Side-chain changes in a minibinder against a terminase small subunit

The target was the terminase small subunit from Morganellaceae, possibly a single domain of it, and the binder was a 92-residue helical miniprotein. All structures and outcomes here are computed predictions, untested by experiment.

Target sequence: AQTDTQESAQPFNLSNYGLNDMQVRFVEEYLIDLNRTAAYRRAGYKGEGNTAYVNASRLLRNAKVSRAIRDALGERSRRVKITQD

Starting binder sequence: NNKYNSTEIYEAIKELKKLDKDDMRGAFDRLKSLAKEVESDDKELESDFDGTVDFLEYILDDIEENDEGEDEQEISDVLDNILDILDRLEAQ

Modelled complex:
Amino acid sequence: AQTDTQESAQPFNLSNYGLNDMQVRFVEEYLIDLNRTAAYRRAGYKGEGNTAYVNASRLLRNAKVSRAIRDALGERSRRVKITQD
Amino acid sequence: NNKYNSTEIYEAIKELKKLDKDDMRGAFDRLKSLAKEVESDDKELESDFDGTVDFLEYILDDIEENDEGEDEQEISDVLDNILDILDRLEAQ
């Protein structure tokens, strides 16, 4: 029978990082393609071109955002490693 | 020839740099109101100004929701960025 794999460990959950709604959306968008400028704009922040890049870079340096991304990428890597057994 | 009061914008930014993060909302609202009047033939520079002021608002909104010790460094960096862009707008 199919196992419910989201129950073997807590699914990765952004709600424990103290992120506001915009920051959560930025993290989610960033994790799609690792493109800070595109993620910034897709998350709904204002600004274009270089401003978007600079402000996205500020978001990436925010301690809460940085930690959430680092942990999410780590979880993604562990999932790949598990499936390669 | 400016269509906006750059002196008041500079003063609002100076006030923000001196205020505790918990007391910034009033001075920020003044900055935001003044910033709406900023126009430039250099649309990229105008967009840079608008976007950077908006980003400060996002930081302040975050602070009001959560306690973020590192946000004071981000506030200082963003305020300096706004000043730099304003200096460039004034040099045109």

The site spanned target helices bearing Q23, Y40, T51, N55, R58, L59, R61, A63 and K64, and loops bearing N20, Y45 through E48, and N62. The binder met it with helix 3, helix 4 and the loop between them. Each trial changed the parent sequence, meaning the best binder so far, and was compared with it.

Trial 1. Y58->E, E70->Y and D77->E together ranked better and became the parent sequence. In helix 3, binder Y58 had only packed against target Y45, whereas glutamate hydrogen bonded to both Y45 and target Q23. Binder Y70, in the loop, firmed up a faint contact with target N62, and the longer E77, in helix 4, reached a salt bridge with target R61. Any of these could have contributed.

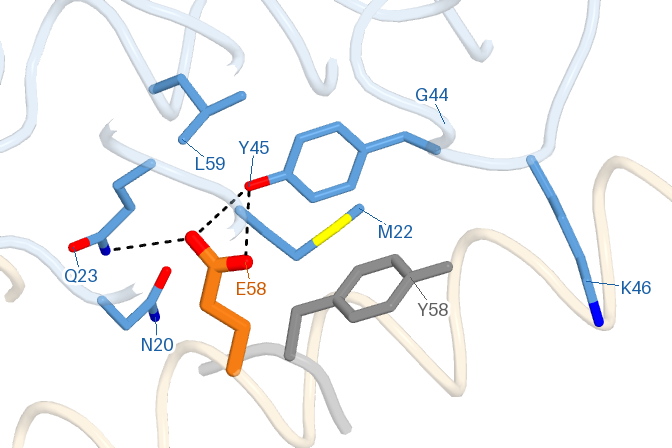
Binder Y58->E near target Q23 and Y45, with the old side chain gray, the new one orange and target residues blue. These views use one predicted model apiece and draw its polar contacts as dashes; the discussion ignores those that don't recur across predictions.

Trial 2. E44->D, D48->H and E58->D, all in helix 3, scored far below the parent sequence, and no reliable complex was predicted. Binder E44 had rested against target E48, while binder D48 had hydrogen bonded to target T51 and the E48 backbone. Shorter acids or the bulkier histidine may have disturbed these contacts and those at position 58.

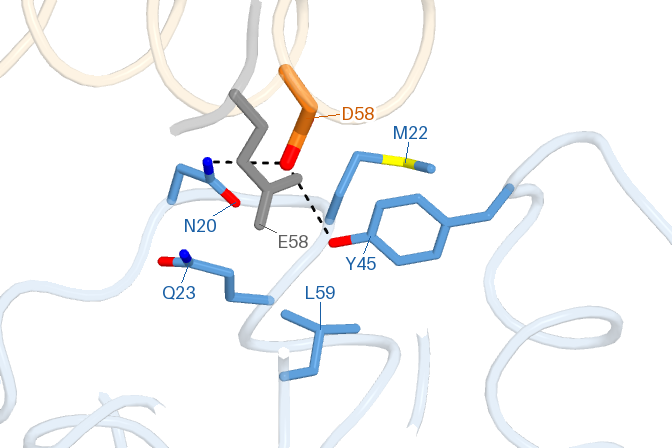
Binder E58->D near target N20, Q23 and Y45.

Trial 3. S47->D, G51->N and F55->Y ranked far worse, leaving the binder's placement uncertain. In helix 3, binder S47 had hydrogen bonded to the target G47 backbone, G51 had lain near target Y40, K46 and N55, and F55 had packed among target Y40, Y45, N55, R58 and L59. Each replacement added polar bulk, possibly where there was little room.

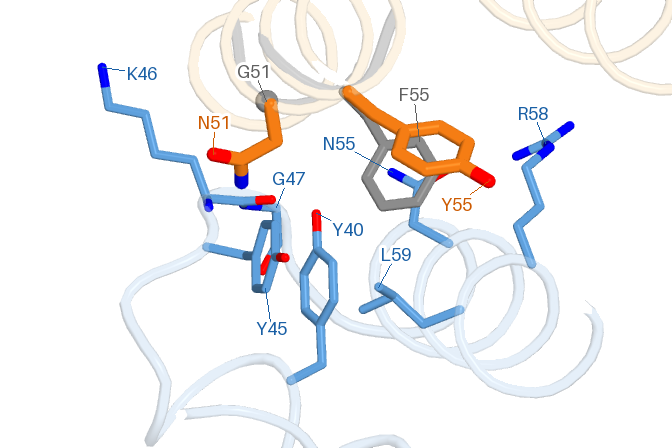
Binder F55->Y and G51->N, overlaid on the parent's pose, near target Y40, Y45 and N55.

Trial 4. The predicted effect of S47->W, Y70->T and I85->Y was strongly negative. Tryptophan traded the serine's hydrogen bond for packing on target K46 and G47, and T70 lost target N62. A backbone hydrogen bond from binder G69 to target A63 also disappeared. The new bond from Y85, in helix 4, to target T51 apparently did not compensate.

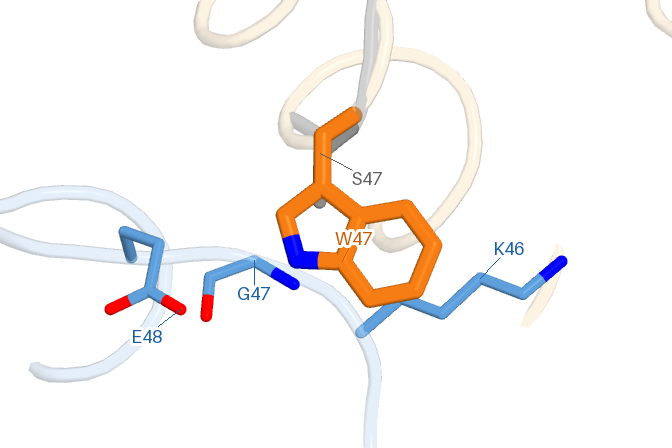
Binder S47->W near target K46, G47 and E48.

Trial 5. E68->G, V78->T and N81->D scored above the parent sequence and were carried forward. In helix 4, threonine replaced valine's packing on target R58 with a hydrogen bond, and aspartate turned asparagine's hydrogen bond to it into a salt bridge. Binder Y70 now packed on that arginine too, while G68 in the loop only grazed target K64. Surrounding the positive guanidinium group with oxygen atoms plausibly helped.

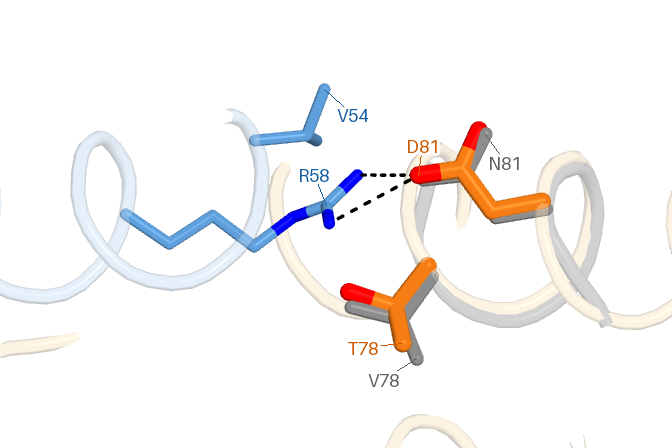
Binder N81->D and V78->T near target V54 and R58.

Trial 6. S33->K, I63->F and E74->D left the ranking about level and were not kept. Binder positions 33 and 63 made no lasting target contact. In helix 4, E74 had formed salt bridges with target R58 and R61, which aspartate hardly reached. New bridges from binder E77 to target R58 and binder D50 to target K46 may have offset the loss.

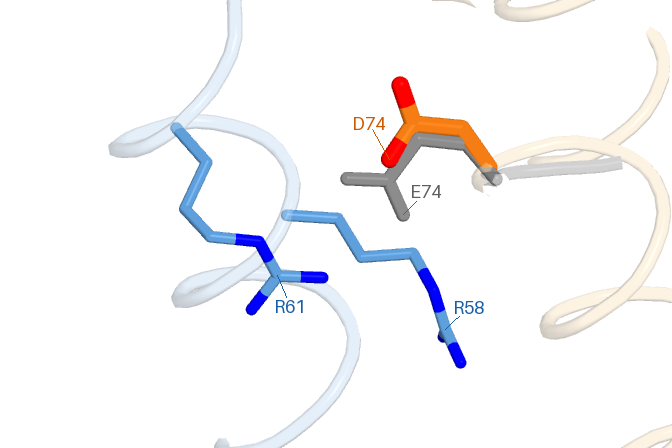
Binder E74->D near target R58 and R61.

Trial 7. With S47->T, E65->K and Y70->L, the design ranked far worse. Threonine lost the hydrogen bond to target G47. In the binder loop, lysine replaced a salt bridge to target K64 with a like charge, and leucine kept target N62 but lost R58. Binder G69 again lost its backbone bond. No single cause could be separated.

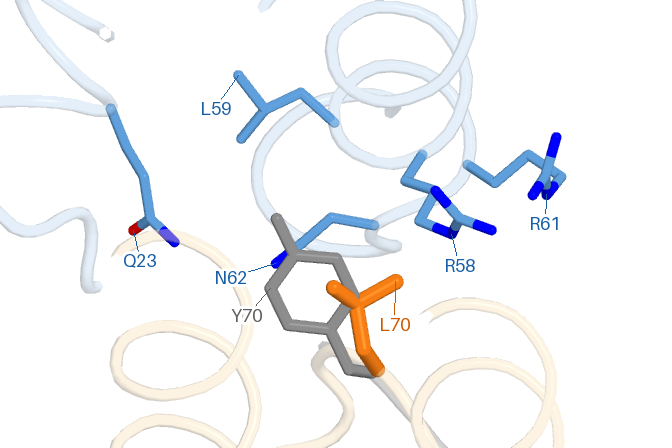
Binder Y70->L near target R58 and N62.

Trial 8. A12->I, F55->M and D80->S had a positive predicted effect and gave the next parent sequence. Methionine kept the packing on target Y45, N55, R58 and L59 but gave up Y40. Salt bridges from binder D54 to target K46 and binder E77 to target R61 were lost, and positions 12 and 80 stayed clear of the target. A flexible side chain might fit better at 55, but the contacts did not explain the gain.

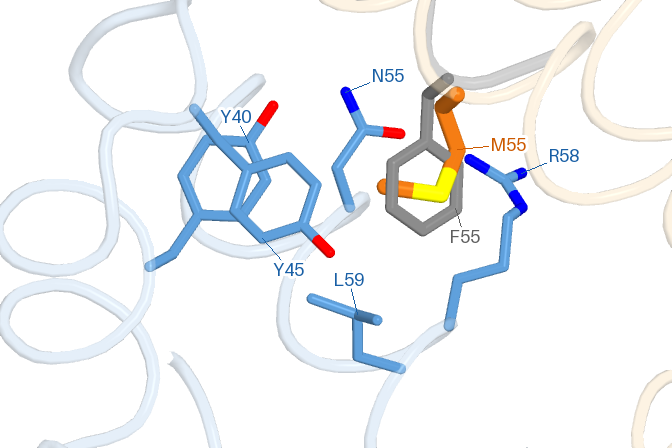
Binder F55->M near target Y40, Y45, N55, R58 and L59.

Trial 9. T52->S, E74->K and D81->K scored far below the parent sequence, with no dependable binding pose. Binder T52, in helix 3, had hydrogen bonded to target N55, which serine could in principle also do. The likelier problem was repulsion, since the lysines replaced acids paired with target R58 and R61.

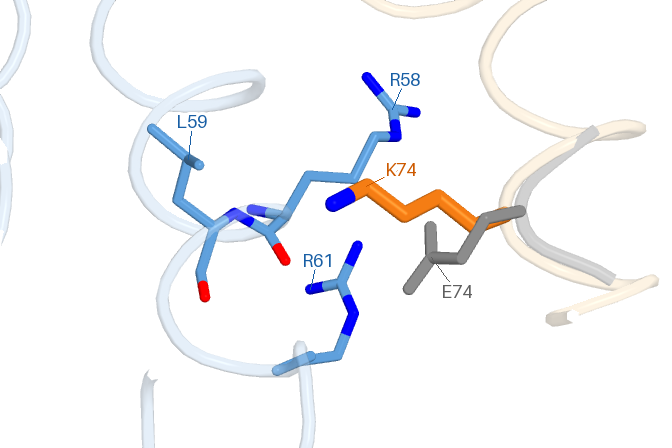
Binder E74->K, overlaid on the parent's pose, near target R58 and R61.

Trial 10. E65->N, G68->A and E74->Q had an essentially neutral predicted effect, so the parent sequence stayed. Asparagine gave up the bridge to target K64, and alanine only brushed target A63. Glutamine hydrogen bonded to the target R58 backbone and packed on R61, while binder E77 regained its bridge to that arginine. Charge at 65 and 74 therefore seemed dispensable here.

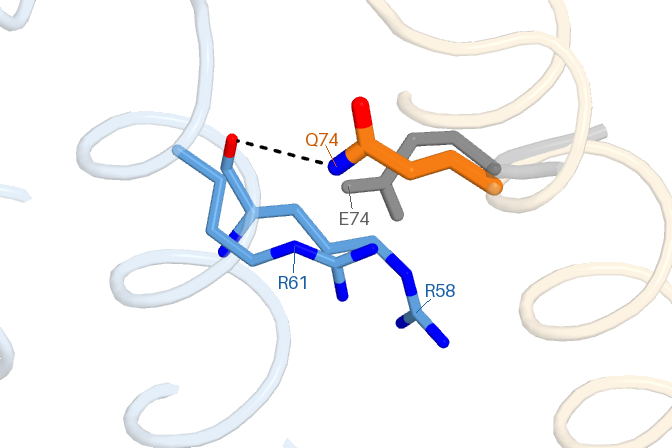
Binder E74->Q near target R58 and R61.

Trial 11. E58->R, D62->F and D81->S ranked far worse, and the complex could not be modelled with confidence. The changes removed the binder acids facing target Q23 and Y45, K64, and R58, respectively. Losing so much negative charge, and adding an arginine, probably suited this basic surface poorly.

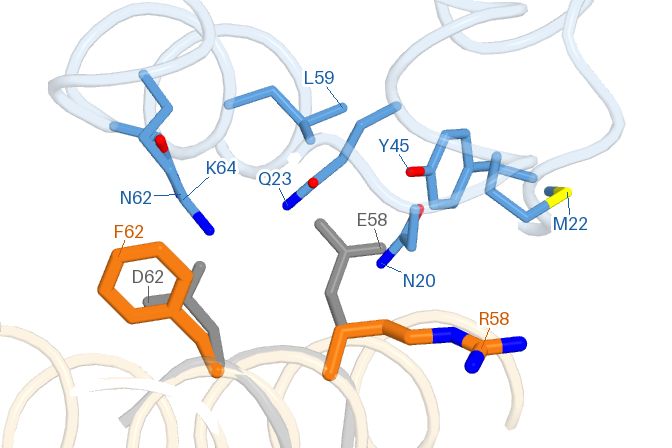
Binder E58->R and D62->F, overlaid on the parent's pose, near target Q23, Y45 and K64.

Trial 12. The predicted effect of M55->F, G69->D and E77->H was large and negative. Phenylalanine regained target Y40, and position 77 touched the target only faintly before and after. Aspartate at 69 lost the backbone bond to target A63. Because earlier parents had carried F55, the loop change was a likelier cause, perhaps because glycine permits backbone angles that other residues resist.

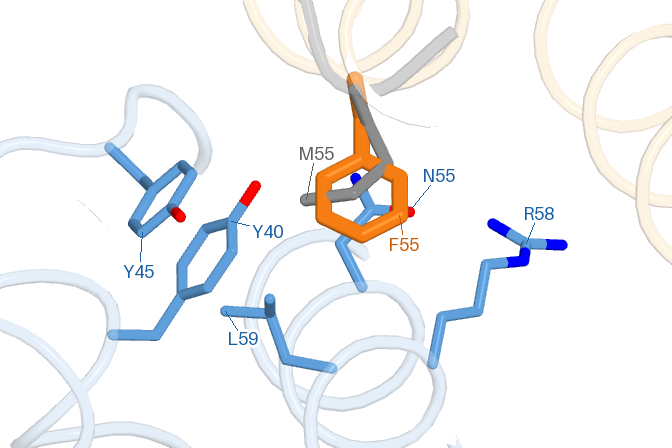
Binder M55->F near target Y40, Y45 and L59.

Trial 13. E44->Q, M55->S and E65->D scored far below the parent sequence. Glutamine relieved a like-charge pairing with target E48 but nearly lost contact, and aspartate kept the bridge to target K64. Serine hydrogen bonded to target N55 but gave up methionine's packing, probably leaving a central gap. Binder D62 and G69 also lost their bonds to target K64 and A63.

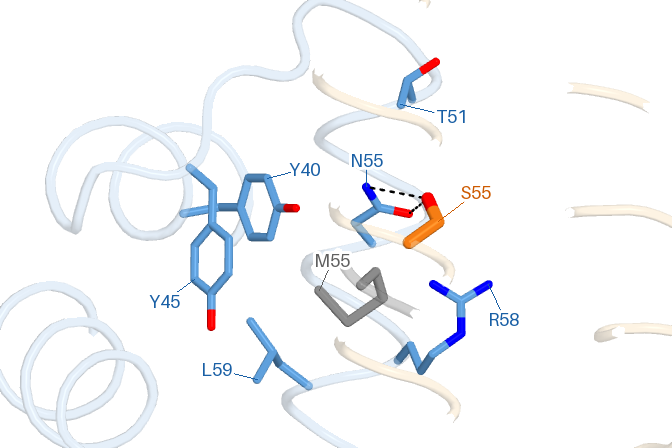
Binder M55->S near target Y45, N55, R58 and L59.

Trial 14. D62->Y, G69->R and E74->D ranked worse. At the end of helix 3, tyrosine exchanged the salt bridge to target K64 for packing on target N62, A63 and K64. Binder R69 lost the backbone bond, and D74 kept only the bridge to target R61. Since D74 had been tolerated in trial 6, the other changes were more suspect.

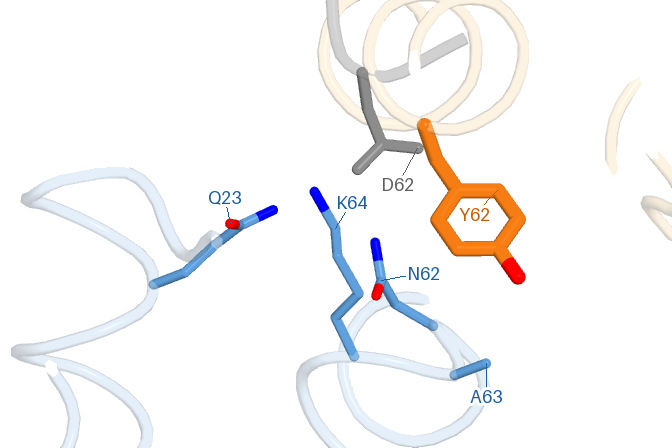
Binder D62->Y near target N62, A63 and K64.

Trial 15. E58->D, E65->K and I85->L scored about level with the parent sequence and were not adopted. Aspartate hydrogen bonded to target N20 and Q23 instead of Q23 and Y45. Lysine sat near target K64, but bonded to the target G18 backbone while binder D67 took over the salt bridge. Position 85 still only skimmed target T51. D58 and K65 alone thus seemed insufficient to explain trials 2 and 7.

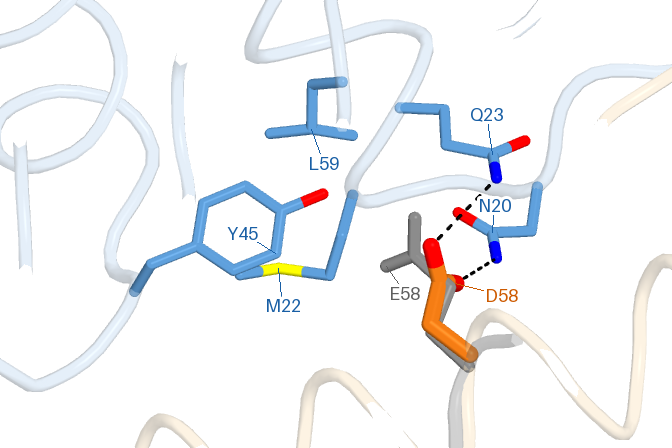
Binder E58->D near target N20, Q23 and Y45.

Trial 16. S47->W, T52->H and G69->L ranked far worse, with no trustworthy arrangement of the two proteins. The original residues had hydrogen bonded to target G47, N55 and A63, respectively. All were small, so their larger replacements may have prevented close approach.

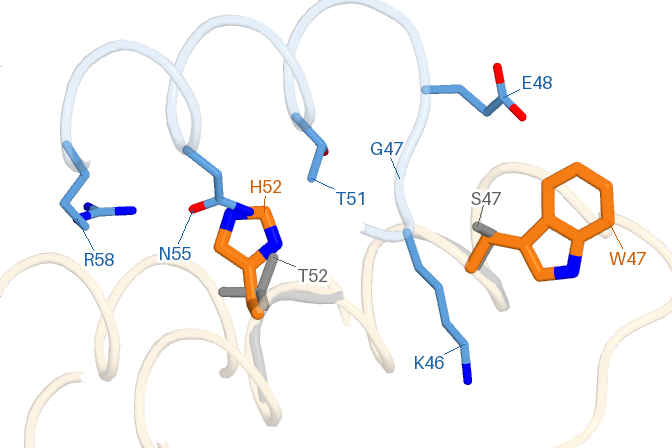
Binder T52->H and S47->W, overlaid on the parent's pose, near target G47, T51 and N55.

Trial 17. For E58->V, E65->I and G68->A, the predicted effect was strongly negative. Valine, whose side chain cannot hydrogen bond, lost the bonds to target Q23 and Y45, and neither loop position held a target contact. Losing E65 and G68 had been tolerated in trial 10, which pointed toward position 58.

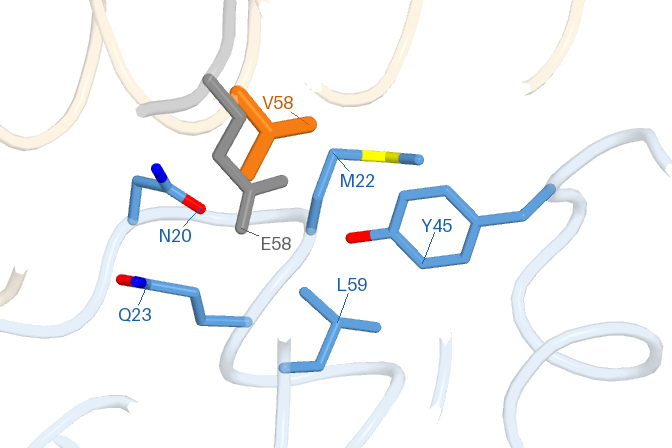
Binder E58->V near target Q23, Y45 and L59.

Trial 18. S6->A, E58->H and I85->L scored below the parent sequence. Binder position 6, in helix 1, lay away from the target, and L85 had been tolerated before. Histidine packed on target Y45 without glutamate's hydrogen bonds, the probable cost, although binder D62 picked up target Q23.

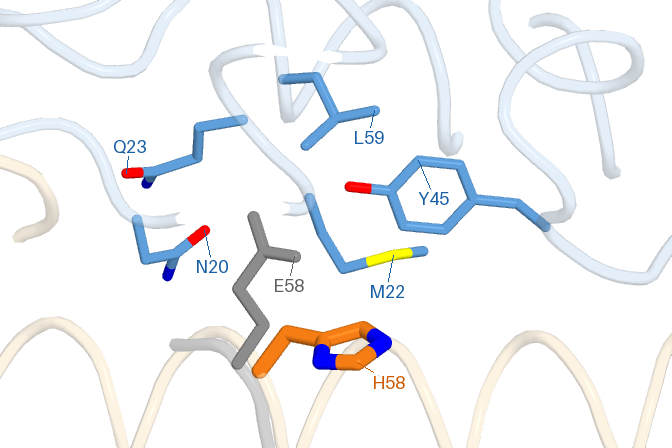
Binder E58->H near target Q23 and Y45.

Trial 19. E44->S, D48->S and E58->V ranked far worse. Binder S44 hydrogen bonded to target E48, and S48 preserved aspartate's bonds to target T51 and the E48 backbone. Valine again lost the bonds to target Q23 and Y45, the most evident explanation.

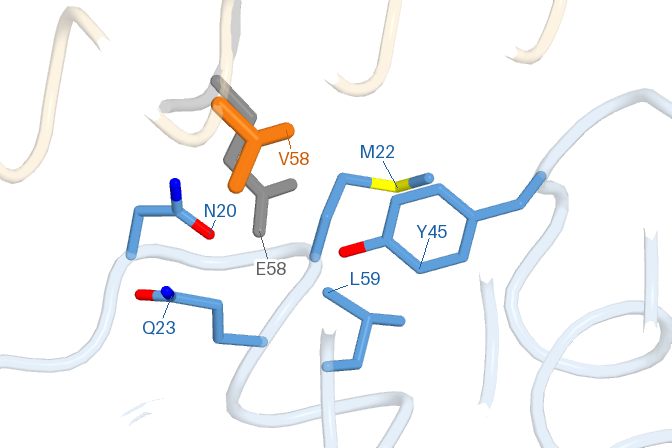
Binder E58->V near target N20, Q23 and Y45.

The best design was that of trial 8, which also carried the changes of trials 1 and 5. It ranked far better than the start, with a confidently predicted interface.

Final binder sequence: NNKYNSTEIYEIIKELKKLDKDDMRGAFDRLKSLAKEVESDDKELESDFDGTVDMLEEILDDIEENDGGYDEQEISETLSDILDILDRLEAQ

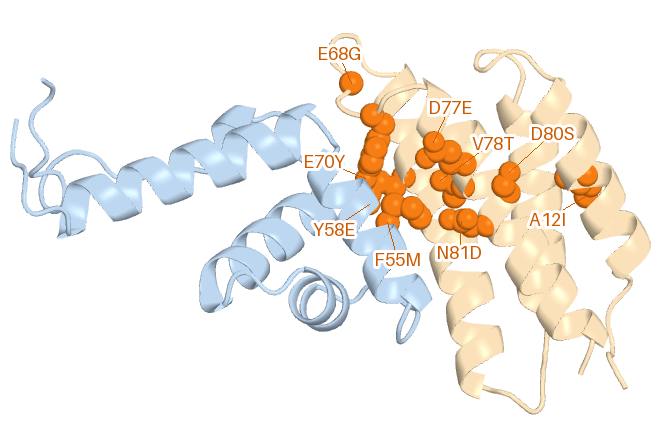
The final complex, with the target pale blue, the binder pale orange and side chains that differ from the start as orange spheres.

Because changes always came in groups, the preferences of individual positions are inferences. In helix 3, the predictions favored an acid at binder 58 to hydrogen bond with target Q23 and its neighbors, and a sizeable nonpolar residue at 55, methionine in the best design, against target Y45, N55, R58 and L59. They also favored keeping the small polar S47, D48 and T52 along target G47, T51 and N55, and D62 opposite target K64.

In the loop, the predictions favored binder G69 for the backbone bond to target A63, and Y70 against target R58 and N62. In helix 4, they favored oxygen-bearing side chains around target R58 and R61, supplied by binder E74, T78 and D81. Positions 65 and 74 tolerated some substitution when nearby acids could take over.

The predictions argued against added bulk at binder 47 or 69, a small polar residue at 55, loss of the acid at 58, aromatics at 62, and lysines facing the target arginines.